Interviewer: A tyrosine stands out on one helix of this site. What protein does it belong to?

Designer: A DUF4258 domain-containing protein from Methylorubrum, possibly just one domain of it. All structures and binding outcomes here are predicted, not measured.

Interviewer: The target sequence is: MDTQSIDVSYQAEPGYDRLSDSEKAEVADRLGNPAAHPELHRHVADDRVLTRIGRTKRVLWTRSEDGRARILSVVDRAGL

The starting antibody Fv, numbered sequentially along each chain, is: VH: EVQLVESGGGLVKPGGSLKLSCTASGFTFSDSYMSWVRQTPEKRLEWVAFISKDGSKKYYPDTVKGRFTISRDNAENTLYLQMSSLKSEDTAIYYCARRDPYGFDYWGLGTTLTVSS VL: DIQMTQSPSSLSASLGGRVTITCKASQDIIIFLAWYQHKPGKGPRLLIHYTTTLQPGIPSRFSGSGSGRDYSFSISNLEPEDVATYYCLQDLESYSFGAGTKLELK

How do they meet?

Designer: That tyrosine, target Tyr10, lies against heavy Trp47, Phe50 and Tyr59 and light Tyr95. The heavy chain also covers target Glu13 to Arg18, while the light chain reaches the strands and Arg77. This is our first baseline.

Interviewer: What impact does the first step, heavy Tyr33 to Phe with light Phe32 to Gln, have on binding strength?

Designer: Predicted strength increases. Heavy Phe33, in CDR-H1, keeps target Glu13 and Pro14 and adds Asp17. Light Gln32, in CDR-L1, trades contact with target Leu60 and Val75 for a hydrogen bond to Ser73. Either replacement could be responsible, and both enter the baseline.

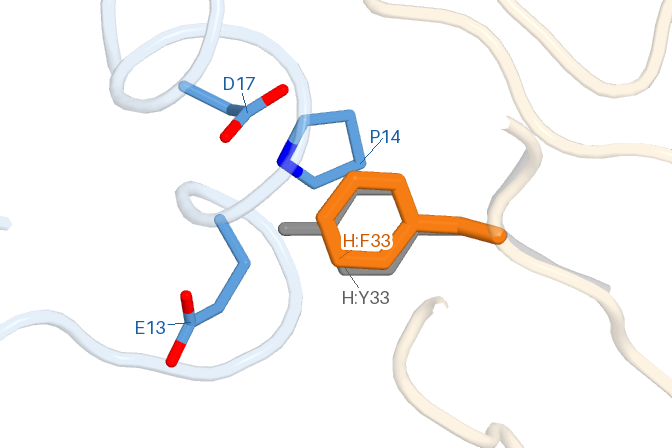
Heavy Tyr33 to Phe beside target Glu13, Pro14 and Asp17, with the old side chain gray, the new orange and the target's residues blue. Only one of the repeated predictions is pictured each time, with dashes for its possible hydrogen bonds; a bond that most other predictions lack is treated as absent in the text.

Interviewer: Do light Gln32 to Phe, Glu93 to Ile and Ser94 to Gly compromise recognition?

Designer: No, predicted recognition is about the same. Phe32 rests against target Ser73 and Val75 without the hydrogen bond. In CDR-L3, position 93 stays peripheral, and Gly94 swaps a bond to target Tyr10 for a backbone bond to Gln11. The baseline stands.

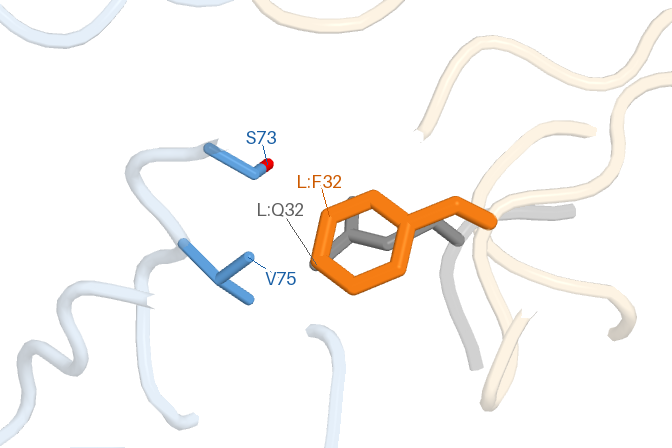
Light Gln32 to Phe, with target Ser73 and Val75.

Interviewer: What's the verdict on heavy Pro101 to Glu?

Designer: Neutral in the prediction, so it isn't kept. This CDR-H3 residue gains a salt bridge to target Arg18 but loses Gly15, and the two may cancel.

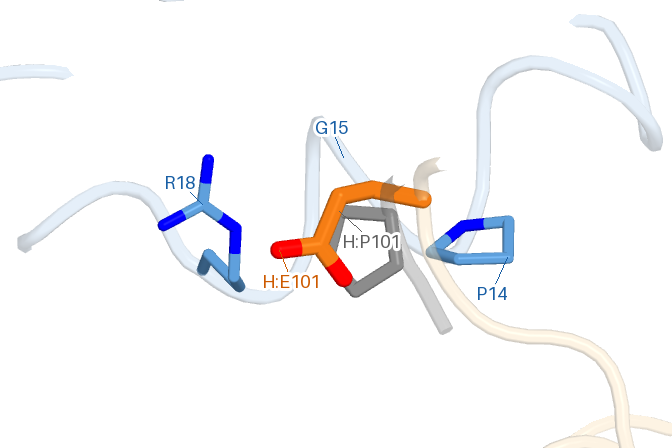
Heavy Pro101 to Glu, with target Pro14, Gly15 and Arg18.

Interviewer: How do heavy Phe50 to Trp and Asp100 to Tyr affect binding?

Designer: Computed binding weakens, and both are dropped. Trp50, in CDR-H2, keeps target Tyr10 but shifts from Pro14 to Glu13. Position 100 only grazes the target either way. The larger rings may fit poorly, though their effects can't be separated.

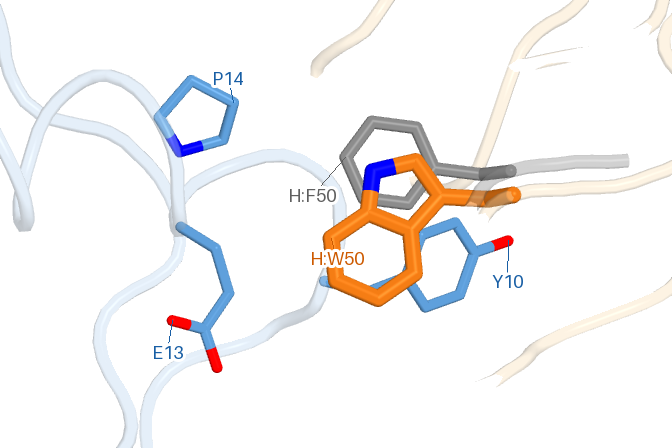
Heavy Phe50 to Trp, with target Tyr10, Glu13 and Pro14.

Interviewer: Does light Asp91 to Ser compromise recognition?

Designer: No, modelled recognition is essentially unaffected. Asp91 only brushes target Gln11, and serine brushes Gln11 and Leu72, so little seems at stake. Aspartate stays.

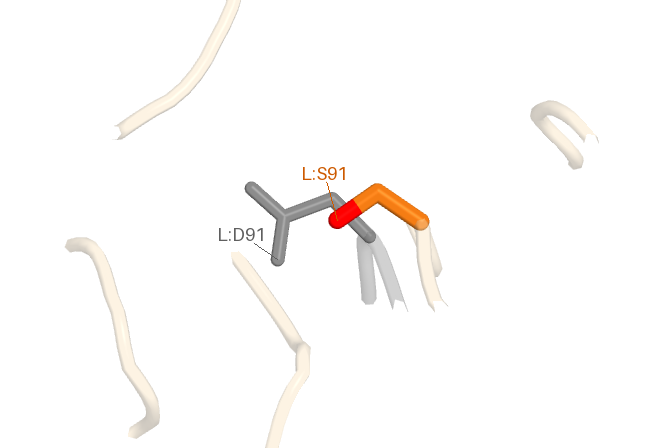
Light Asp91 to Ser, with no target residue close enough to be drawn.

Interviewer: And the verdict on light Ser94 to Met?

Designer: Unfavourable, with weaker predicted binding. Methionine lies against target Tyr10, where serine makes a hydrogen bond. Several binder rings already surround that tyrosine, so extra bulk may be the trouble. Serine stays.

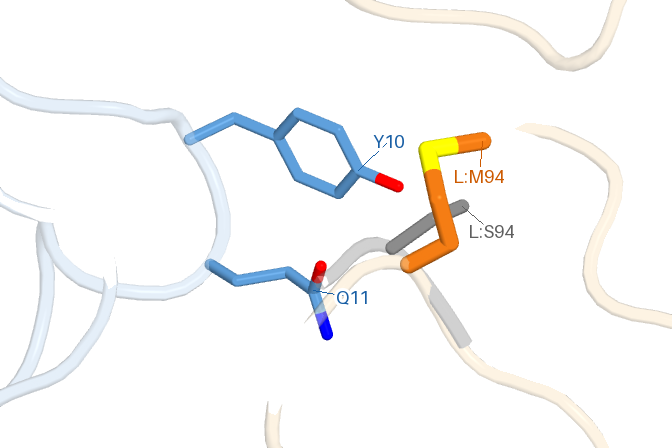
Light Ser94 to Met, with target Tyr10 and Gln11.

Interviewer: What is the impact of heavy Lys53 to Arg, Tyr59 to Phe and Pro101 to His?

Designer: Binding is expected to weaken, so the baseline holds. Arg53 preserves the salt bridge to target Asp17, and Phe59 still meets Tyr10. His101 hydrogen-bonds to Arg18 but loses Gly15. These modest shifts don't identify a cause.

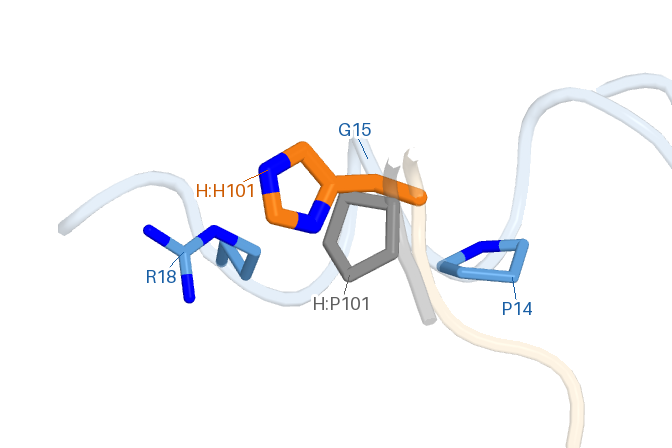
Heavy Pro101 to His, with target Pro14, Gly15 and Arg18.

Interviewer: Is recognition compromised by light Leu92 to Val and Glu93 to Leu?

Designer: No, it is predicted to stay level. The shorter Val92 loses target Leu60 but keeps the backbone bond to Gln11, which needs no particular side chain. Position 93 remains marginal. Neither is adopted.

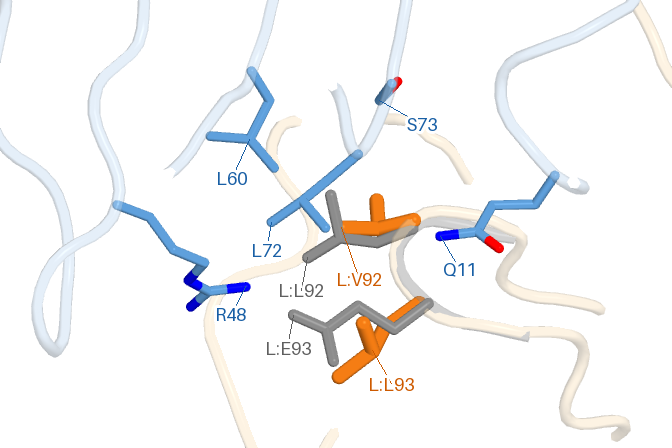
Light Leu92 to Val and Glu93 to Leu, with target Gln11, Arg48, Leu60, Leu72 and Ser73.

Interviewer: What's the verdict on light Tyr95 to His?

Designer: Neutral, with computed binding about unchanged. The smaller ring still meets target Tyr10, and a backbone hydrogen bond there may offset the lost Gln11 contact. Tyrosine remains.

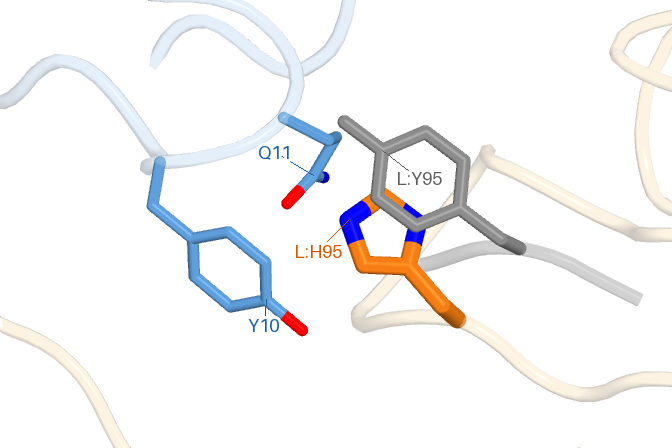
Light Tyr95 to His, with target Tyr10 and Gln11.

Interviewer: What does heavy Lys57 to Arg do to binding strength?

Designer: Predicted strength rises. This CDR-H2 residue keeps its salt bridge to target Glu13 and now also lies against it, while heavy Tyr59 gains a hydrogen bond to the same glutamate. Arginine's broad, flat tip probably helps organise that cluster. It joins the baseline.

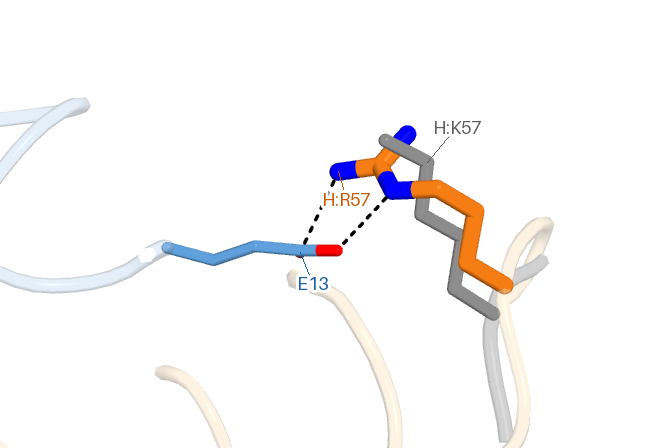
Heavy Lys57 to Arg, with target Glu13.

Interviewer: Do heavy Lys53 to Arg and light Asp28 to Gln compromise recognition?

Designer: Yes, in the prediction they do. Arg53 bridges to target Asp17 but lacks lysine's additional close contact. Gln28, in CDR-L1, keeps Ala45 and adds a backbone bond to Arg48, yet removes a negative charge near that arginine. Either might matter, and both are dropped.

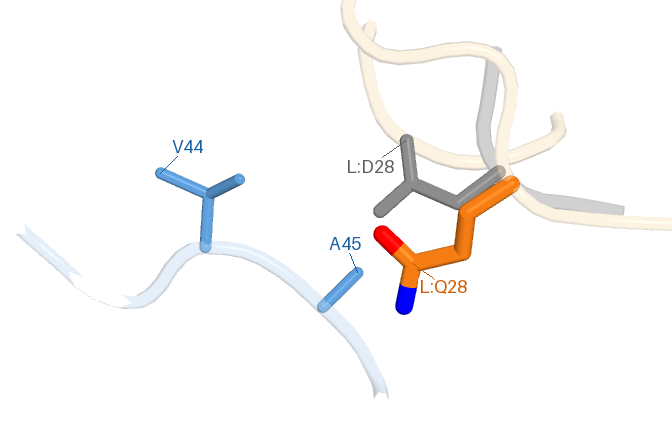
Light Asp28 to Gln, with target Val44 and Ala45.

Interviewer: What's the verdict on light Gln32 to Leu?

Designer: Favourable: modelled binding improves, and leucine enters the baseline. It rests against target Ser73 instead of hydrogen-bonding to it. The contacts alone don't explain the gain, but a medium-sized nonpolar side chain may suit a patch flanked by Leu60 and Val75.

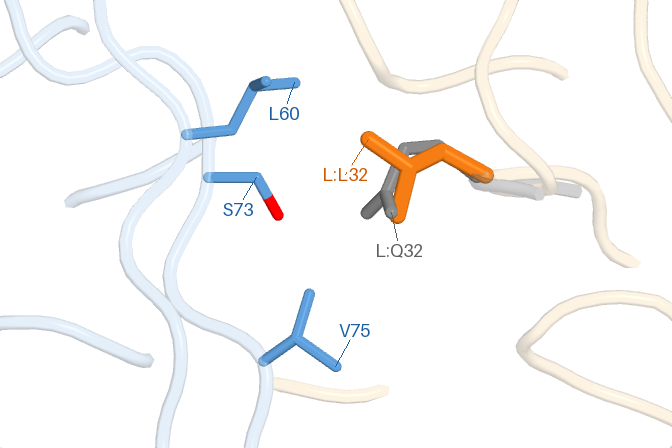
Light Gln32 to Leu, with target Leu60, Ser73 and Val75.

Interviewer: How do light Thr52 to Asp, Leu92 to Met and Ser94 to Gly affect binding?

Designer: Predicted binding strengthens. In CDR-L2, Thr52 has no steady contact in this baseline, whereas Asp52 forms a salt bridge with target Arg77. Met92 keeps Gln11 and Arg48 and moves from Leu72 to Leu60. Gly94 gives up Tyr10 but retains its backbone bond to Gln11. The new charge pair is a plausible contributor, though it isn't isolated. All three carry forward.

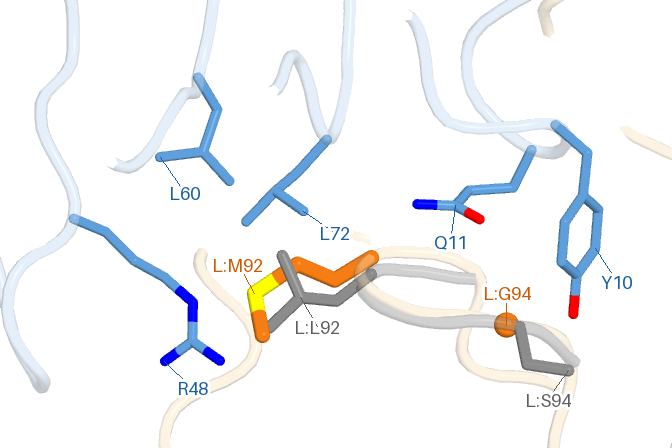
Light Leu92 to Met and Ser94 to Gly, with target Tyr10, Gln11, Arg48, Leu60 and Leu72.

Interviewer: Do light Glu93 to Gly and Tyr95 to Arg compromise recognition?

Designer: Yes, predicted recognition suffers badly. In this baseline, Glu93 forms salt bridges with target Arg48 and Arg70, and glycine loses both. Arg95 still touches Tyr10 and Gln11, but puts a positive charge where a ring was. Both could hurt, and neither is kept.

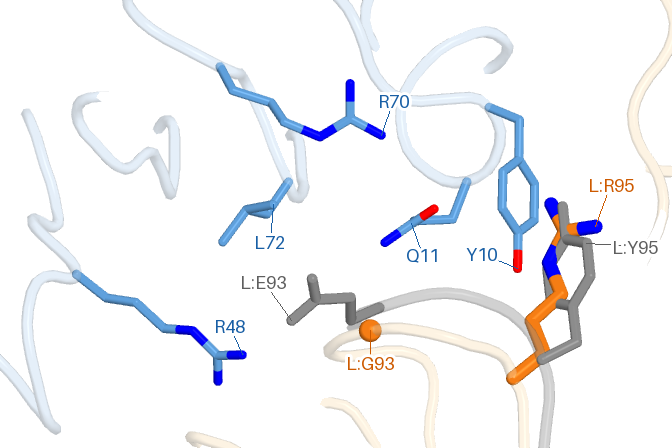
Light Tyr95 to Arg and Glu93 to Gly, with target Tyr10, Gln11, Arg48, Arg70 and Leu72.

Interviewer: What's the verdict on light Tyr95 to Phe?

Designer: Neutral, as computed. Phenylalanine preserves the contacts with target Tyr10 and Gln11, suggesting that the hydroxyl is dispensable. The baseline keeps tyrosine.

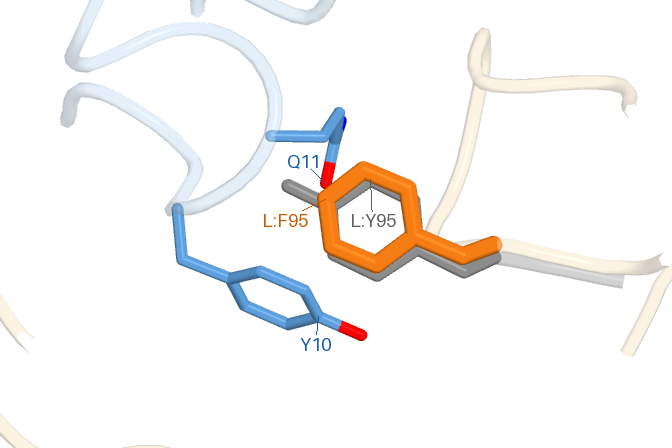
Light Tyr95 to Phe, with target Tyr10 and Gln11.

Interviewer: What is the impact of heavy Phe50 to Met with light Asp91 to Ala and Glu93 to Thr?

Designer: Predicted strength falls sharply. Met50 holds target Tyr10 but loses Glu13 and Pro14, Thr93 forfeits both salt bridges, and position 91 remains marginal. Losing contacts on helix and strands together probably explains it. The baseline stands.

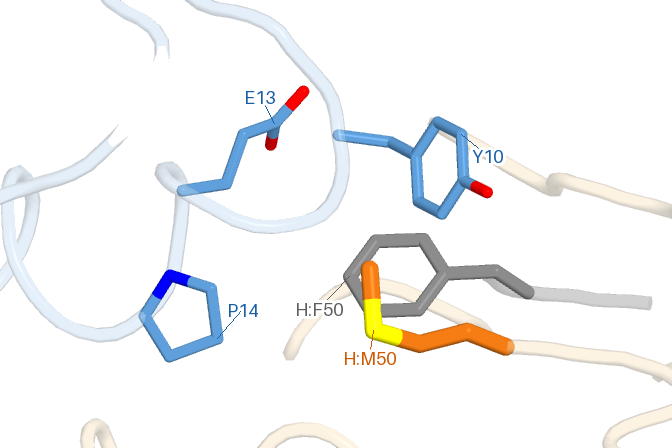
Heavy Phe50 to Met, with target Tyr10, Glu13 and Pro14.

Interviewer: Do heavy Phe33 to Tyr, heavy Pro101 to Glu and light Met92 to Leu compromise recognition?

Designer: Yes, modelled recognition declines, so none is kept. Tyr33 meets the same target residues, Glu101 again trades Gly15 for a bridge to Arg18, and Leu92 shifts from Leu60 to Leu72. Glu101 alone is neutral on an earlier baseline, which points tentatively to the two reversions.

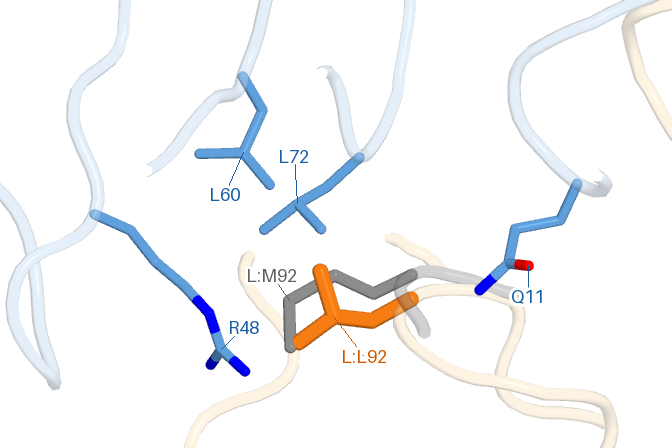
Light Met92 to Leu, with target Gln11, Arg48, Leu60 and Leu72.

Interviewer: And the verdict on light Ile31 to Val, Leu32 to His and Gly94 to Leu?

Designer: Unfavourable, with much weaker predicted binding. Val31 keeps target Arg77 but loses Leu80. His32 hydrogen-bonds to Ser73, which leucine now only skims. Leu94 meets Tyr10 and loses the backbone bond to Gln11. That echoes methionine at 94, though the blame may be shared. All are dropped.

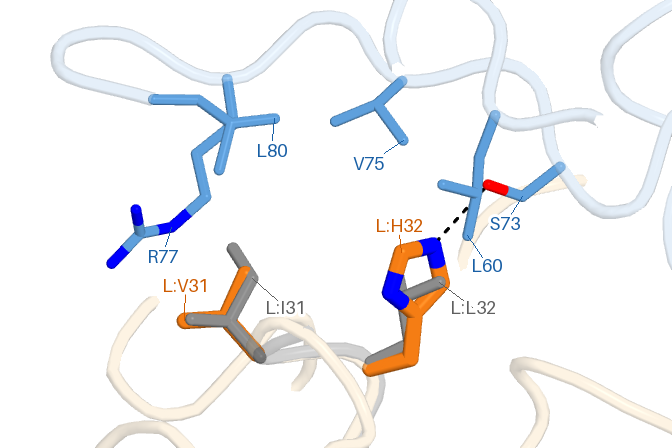
Light Leu32 to His and Ile31 to Val, with target Leu60, Ser73, Val75, Arg77 and Leu80.

Interviewer: Which design comes out best overall?

Designer: The one carrying heavy Phe33 and Arg57 with light Leu32, Asp52, Met92 and Gly94. It is predicted to bind far better than the start, with a confidently modelled interface.

Its sequence is: VH: EVQLVESGGGLVKPGGSLKLSCTASGFTFSDSFMSWVRQTPEKRLEWVAFISKDGSRKYYPDTVKGRFTISRDNAENTLYLQMSSLKSEDTAIYYCARRDPYGFDYWGLGTTLTVSS VL: DIQMTQSPSSLSASLGGRVTITCKASQDIIILLAWYQHKPGKGPRLLIHYTDTLQPGIPSRFSGSGSGRDYSFSISNLEPEDVATYYCLQDMEGYSFGAGTKLELK

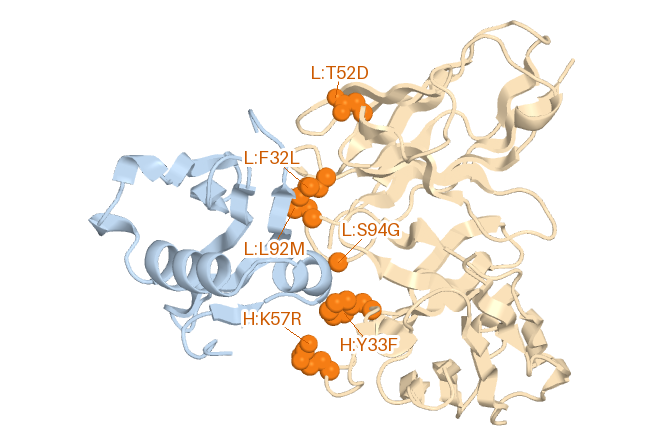
The final complex, with the target pale blue, the binder pale orange and side chains that differ from the start as orange spheres.

Interviewer: So what does this target want from a binder?

Designer: The predictions favour aromatic rings around target Tyr10 and Pro14, supplied by heavy Phe33, Trp47, Phe50 and Tyr59 and light Tyr95, where phenylalanine or histidine also serves. They favour complementary charges: heavy Arg57 and Lys53 facing target Glu13 and Asp17, light Asp52 facing Arg77, and light Glu93 facing Arg48 and Arg70. Toward the strands and adjoining loop, they favour nonpolar side chains at light 30, 31, 32 and 92. Of these choices, only heavy Arg57 and light Leu32 show a gain on their own.

The clearest thing to avoid is bulk at light 94, where serine or glycine fits. With less certainty, since the replacements come in groups, avoid changing heavy Phe50 or Lys53, or removing light Glu93 once it bridges both arginines. An added polar contact is no guarantee either: the salt bridge from heavy 101 to target Arg18 brings no predicted gain.